Researcher: The target is a type II toxin-antitoxin system HicA family toxin from Bacillales: MGKVLKWRQVLKELRKNGFHPDPNHKKTDGSHNVWVHKETGRKVTVAPHHLGDDVPKGTLKSIERQSGLKF

The starting nanobody, numbered sequentially, is: QVQLVESGGGLVQTGDSLRLSCAASGRTFGTEFMGWFRQAPGKERELVAAIVPRNGITYYADFAKGRFTISRDNAKNMLYLRMSSLKPEDTAVYYCAAFRIPDDDSEEWSTDYWGQGTQVTVSS

The predicted pose of the binder on its target:
Amino acid sequence: MGKVLKWRQVLKELRKNGFHPDPNHKKTDGSHNVWVHKETGRKVTVAPHHLGDDVPKGTLKSIERQSGLKF
Amino acid sequence: QVQLVESGGGLVQTGDSLRLSCAASGRTFGTEFMGWFRQAPGKERELVAAIVPRNGITYYADFAKGRFTISRDNAKNMLYLRMSSLKPEDTAVYYCAAFRIPDDDSEEWSTDYWGQGTQVTVSS
Repeated sequence: MGKVLKWRQVLKELRKNGFHPDPNHKKTDGSHNVWVHKETGRKVTVAPHHLGDDVPKGTLKSIERQSGLKF
Repeated sequence: QVQLVESGGGLVQTGDSLRLSCAASGRTFGTEFMGWFRQAPGKERELVAAIVPRNGITYYADFAKGRFTISRDNAKNMLYLRMSSLKPEDTAVYYCAAFRIPDDDSEEWSTDYWGQGTQVTVSS
């Protein structure tokens, strides 16, 4: 049974594992963002609208691939 | 909800130093990074330097490395940019910015806050 996570939970886990929003990434419309790992420079693209929204399963898998984390 | 007020800009000569200050007030917790950006006429706004409050990690644009230093005073809610060895190409409006993720699920997931900007002009 697949786990349904909220964007707040995913972003919290990213922060816990050393990721933060990439200050070098230019925001074009405010709806797209890139996070970067503080030590490795690994990047993850996140696209929440509201923190309470569910993260689609395919999007979560993409985040796992990009970040190397398992949610 | 966050107010940012820059100061310290002005007219200086090539080789001079200048310190920009940014006073932050309002609801500042939840800030993911604070930074300085600049915009010269006819150019896009670009990052100068940023600091991540949670861990103190700093980022610098290539043109700023070795010349500029970002720092933060948590007790005073102040952000600073010390600029040295200034060049005419550093002429721009400098903006203090904060990127915040709200703690309320009903708001947009992130909010950028910007100051009014302070002009730095470096004469040859």

Every structure and outcome here is a computational prediction, with no assay behind it.

Take Arg54Gly, in the binder's CDR2. The arginine lies against the target's like-charged Arg15 and hydrogen-bonds to its Phe19 backbone. Is predicted binding stronger or weaker?

Modeller: Neither; about equal, so the starting design stays. Glycine makes no lasting contact, but relief from charge repulsion may offset that here.

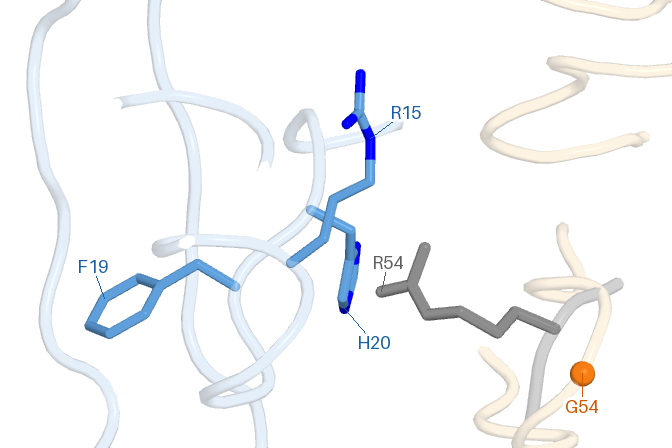
Arg54Gly near Arg15, Phe19 and His20, with the old side chain gray, the new orange and target residues blue. These views use one predicted model apiece and draw its polar contacts as dashes; the description keeps to bonds found in a majority of the models.

Researcher: The binder's Phe99, in CDR3, rests on the target's Pro21. Would Phe99Glu help or hurt?

Modeller: Hurt, as modelled, so it is dropped. The complex has no reliable arrangement; a charged side chain probably replaces ring-against-proline packing poorly.

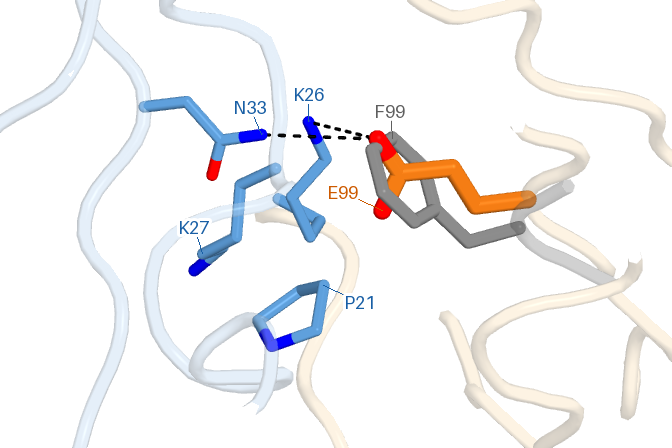
Phe99Glu near the target's Pro21, Lys26, Lys27 and Asn33.

Researcher: The binder's Asp112, in CDR3, forms a salt bridge with the target's Lys27. Does Asp112Tyr weaken or strengthen the association?

Modeller: It strengthens the predicted association and becomes the running best. Tyrosine only grazes the target's Pro23, and the binder's Trp109 loses packing against Leu11 and His49, so the contacts don't explain the gain.

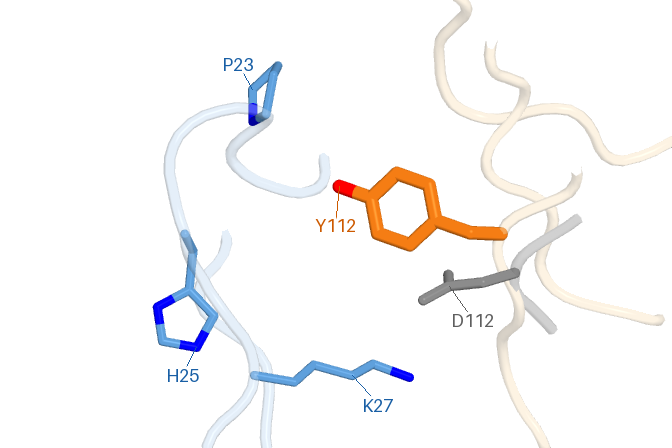
Asp112Tyr near the target's Pro23, His25 and Lys27.

Researcher: The binder's Glu108, also in CDR3, brushes the target's Lys27. Is Glu108Pro stronger or weaker?

Modeller: Neither; the prediction is about equal, and the running best stands. Proline makes no regular contact, suggesting the glutamate contributes little.

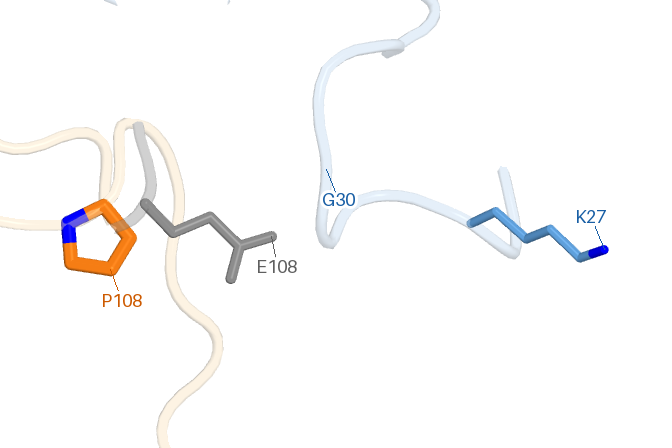
Glu108Pro near the target's Lys27 and Gly30.

Researcher: Now Arg54Gln, Phe99Thr and Ile101Val together. The old residues meet the target's Arg15 and Phe19, its Pro21, and its Trp35 and Leu51, respectively. Help or hurt?

Modeller: They hurt the modelled interaction greatly and are discarded. The binder cannot be placed reliably. Shrinking two hydrophobic side chains may loosen the fit, but no single edit can be blamed.

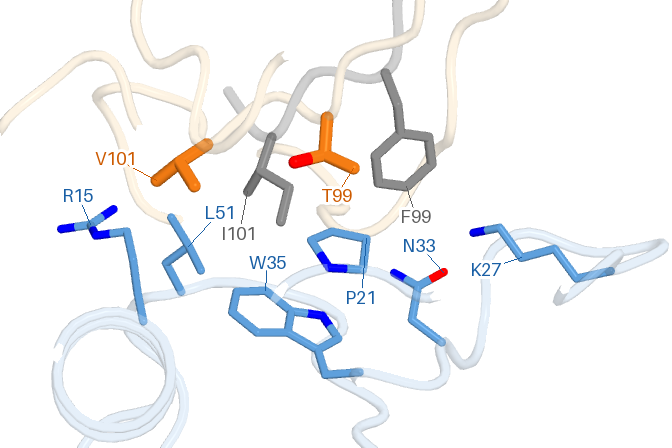
Ile101Val and Phe99Thr with target residues including Pro21, Trp35 and Leu51.

Researcher: Does Glu108Ile, replacing that faint touch on the target's Lys27, weaken or strengthen the association?

Modeller: It does neither in the prediction, and isn't kept. Isoleucine finds no stable partner, though the binder's Asp105 gains a hydrogen bond to the target's Gly52 backbone. Position 108 seems tolerant.

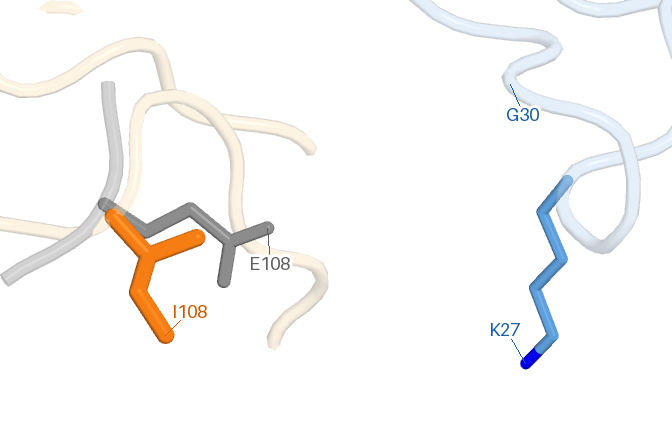
Glu108Ile near the target's Lys27 and Gly30.

Researcher: Phe99Ser replaces the ring lying on the target's Pro21. Stronger or weaker?

Modeller: Predicted to be far weaker, with no trustworthy placement, so Phe99 stays. Like glutamate, serine lacks the broad nonpolar face this proline appears to need.

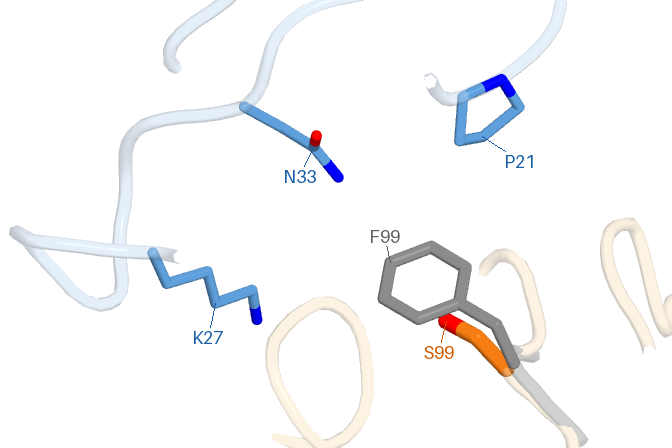
Phe99Ser, overlaid on the earlier pose, near the target's Pro21, Lys27 and Asn33.

Researcher: The binder's Phe33, in CDR1, covers the target's Pro21 and Pro23. Would Phe33Gly help or hurt?

Modeller: Hurt, by a large predicted margin, so it is dropped. No dependable complex emerges. Removing the ring probably leaves a gap over both loop prolines.

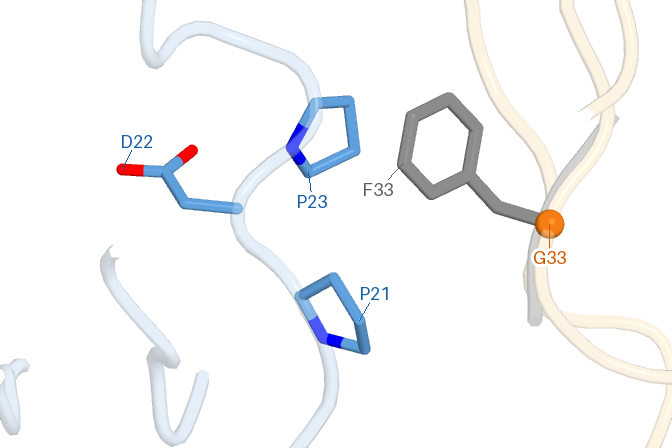
Phe33Gly, overlaid on the earlier pose, near the target's Pro21, Asp22 and Pro23.

Researcher: Consider Glu32Gly, Ile57Thr and Asp103Met. Glu32, in CDR1, salt-bridges the target's Arg15 and touches Pro21; Ile57, in CDR2, leans on Lys38; Asp103, in CDR3, skims Arg8 and Leu51. Do they weaken or strengthen the association?

Modeller: They weaken it sharply in the model, leaving the placement uncertain, and none is kept. Losing acids beside the target's helical arginines could matter, but the edits aren't separated.

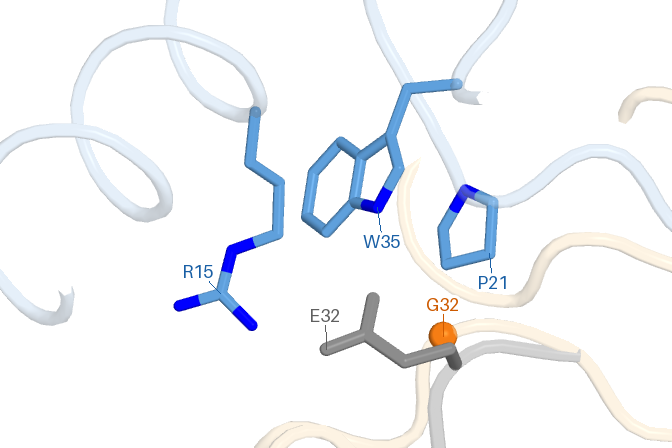
Glu32Gly near the target's Arg15, Pro21 and Trp35.

Researcher: Arg54Phe replaces the arginine touching the target's Arg15 and Phe19 backbone. Stronger or weaker?

Modeller: Weaker, by prediction, so Arg54 stays. The ring makes no lasting contact, although the binder's Glu32 gains packing against Arg15 and its Pro102 backbone bonds to Arg8. In this design, arginine's contacts may outweigh its repulsion.

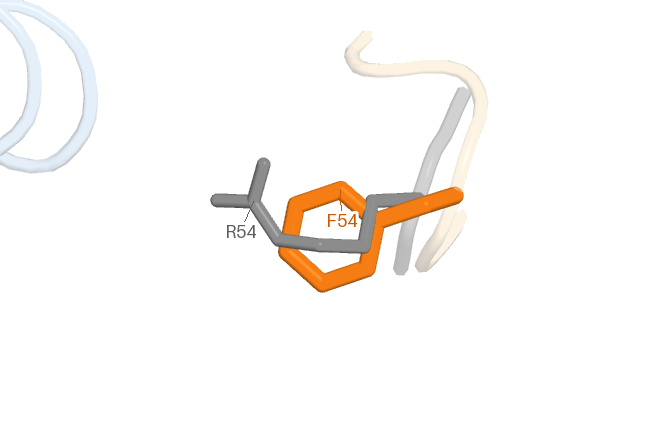
Arg54Phe, with the old binder overlaid on the new pose and no target residue near enough to draw.

Researcher: What about Tyr59Phe, Ile101Met and Asp103Asn? Tyr59, in CDR2, hydrogen-bonds to the target's His20 and lies against His20, Pro23, Val36 and Lys38. Ile101 meets Trp35 and Leu51, and Asp103 grazes Arg8 and Leu51. Help or hurt?

Modeller: They hurt the computed interaction and are set aside. Phe59 loses His20 but keeps the rest, Met101 trades Leu51 for Leu11, and Asn103 only brushes Arg8. The missing tyrosine hydroxyl is a plausible cause, though not an isolated one.

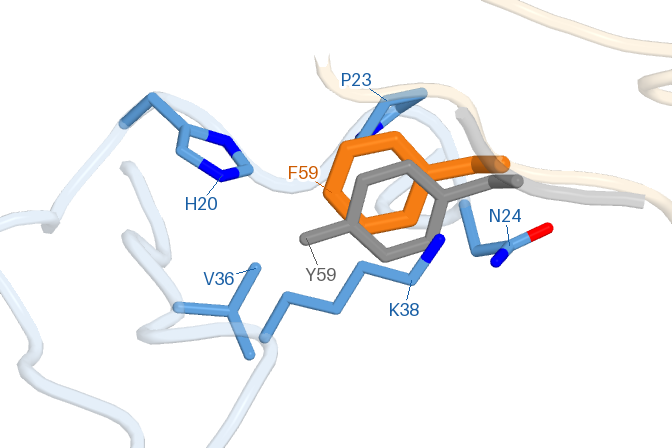
Tyr59Phe with target residues including His20, Pro23, Val36 and Lys38.

Researcher: Take Glu32His, Phe33Tyr and Ile101Arg. The old residues pair with the target's Arg15, cover its Pro21 and Pro23, and meet its Trp35 and Leu51, respectively. Is the association weakened or strengthened?

Modeller: Greatly weakened in the prediction, with no credible arrangement, so all are dropped. Removing an acid while putting a positive charge in a hydrophobic spot may suit this basic target poorly, but each edit's share is unknown.

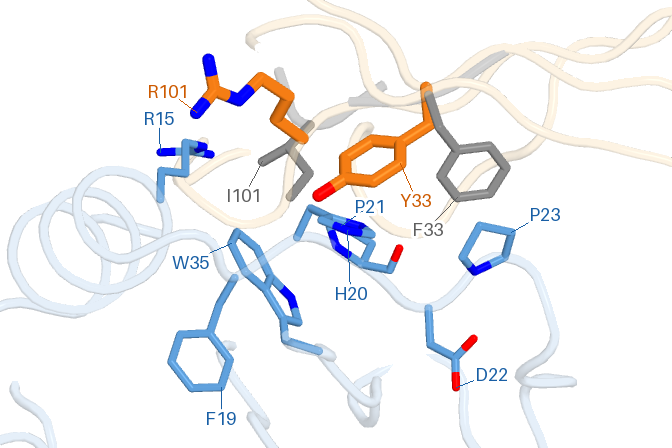
Ile101Arg and Phe33Tyr, overlaid on the earlier pose, with target residues including Pro21, Pro23 and Trp35.

Researcher: Arg54Gly again, now alongside Tyr112, replaces the arginine at the target's Arg15 and Phe19. Stronger or weaker?

Modeller: Predicted weaker, so it isn't kept. Glycine has no regular partner, the binder shifts, and its Ile101 loses the target's Trp35. The edit is neutral in the starting design, so arginine's value apparently depends on the surrounding sequence.

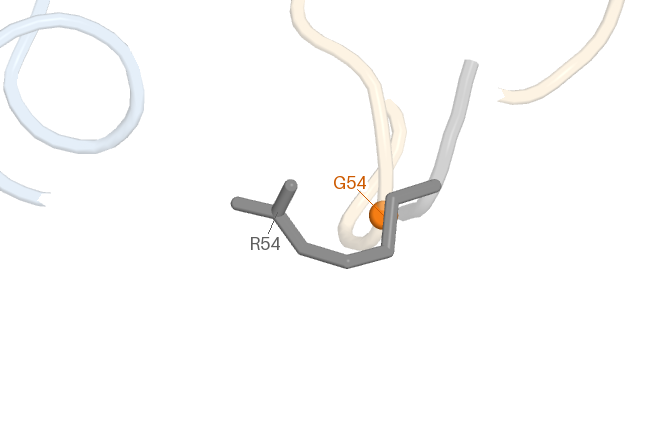
Arg54Gly, with the old binder overlaid on the new pose and no target residue near enough to draw.

Researcher: Next are Arg54Leu, Gly56Asp and Glu108Pro. Arg54 meets the target's Arg15 and Phe19, Gly56 in CDR2 has no lasting contact, and Glu108 brushes Lys27. Help or hurt?

Modeller: They hurt badly, as modelled, and are discarded. The binder's position becomes uncertain. Losing Arg54 fits the other results alongside Tyr112, though it isn't isolated here.

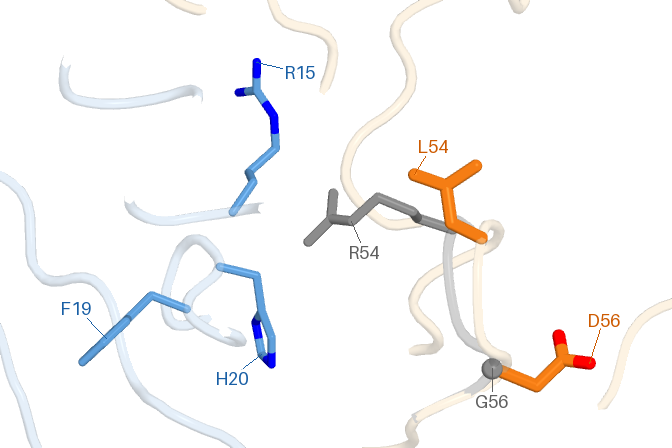
Arg54Leu and Gly56Asp near the target's Arg15, Phe19 and His20.

Researcher: Now Pro53Thr, Gly56Asp and Glu108Pro. Neither CDR2 residue has a lasting contact, and Glu108 brushes the target's Lys27. Do they weaken or strengthen the association?

Modeller: They strengthen it in the model, and all three join the running best. Thr53 and Asp56 stay clear of the target, while Pro108 skims His49. The binder's Ile57 gains packing with His20 and Trp109 with Val46, while Arg54 loses it with Arg15. The loops may settle differently, but no edit earns individual credit.

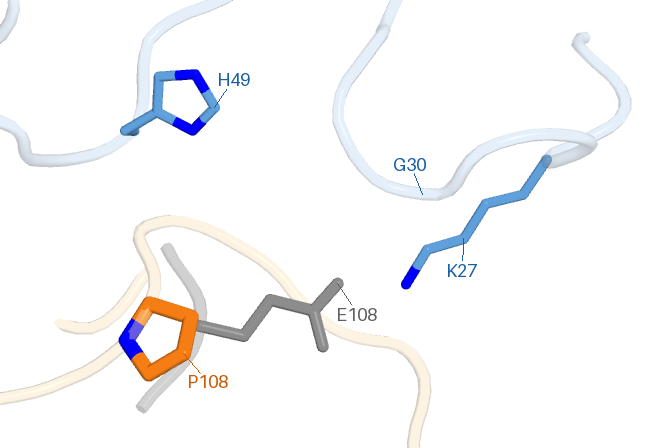
Glu108Pro near the target's Lys27, Gly30 and His49.

Researcher: The binder's Phe29, in CDR1, has no regular target contact. Is Phe29Asp stronger or weaker?

Modeller: Predicted stronger, and it becomes the running best. Aspartate has no direct partner either, but Arg54 regains its packing against the target's Arg15. Loop shape or added negative charge may be responsible; the contacts don't settle it.

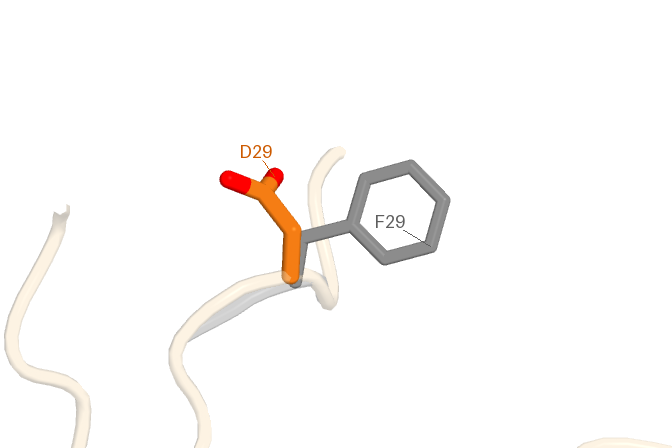
Phe29Asp, with no target residue near enough to draw.

Researcher: Which design is best overall?

Modeller: The one carrying Phe29Asp, Pro53Thr, Gly56Asp, Glu108Pro and Asp112Tyr, predicted to bind far better than the start, with a confidently modelled interface: QVQLVESGGGLVQTGDSLRLSCAASGRTDGTEFMGWFRQAPGKERELVAAIVTRNDITYYADFAKGRFTISRDNAKNMLYLRMSSLKPEDTAVYYCAAFRIPDDDSEPWSTYYWGQGTQVTVSS

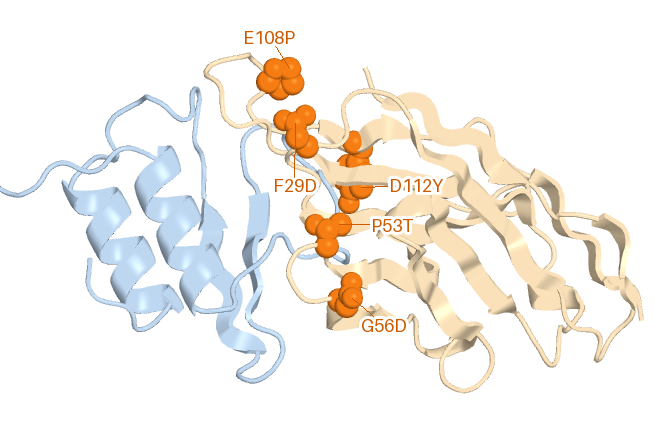
The final complex, target pale blue and binder pale orange, with side chains differing from the start as orange spheres.

Researcher: What does this target want from a binder?

Modeller: The predictions favor nonpolar cover for its Pro21 and Pro23 loop, most clearly from the binder's Phe33 and Phe99. Tyr59 supplies a ring and a hydrogen bond at the target's His20, Ile101 sits against Trp35, and Trp109 spans Leu11, Asn33, Val46, Pro48 and Leu51. Binder acids meet target bases: Glu32 with Arg15, Glu44 with Lys26, and Asp103 and Asp105 with Arg8. None of these latter roles is isolated by a single edit.

The predictions disfavor small or polar residues at binder position 99, glycine at 33, and replacing Arg54 once Tyr112 is present. Gains come from edits with little direct contact afterwards, so the models favor keeping the aromatic core and varying its surroundings.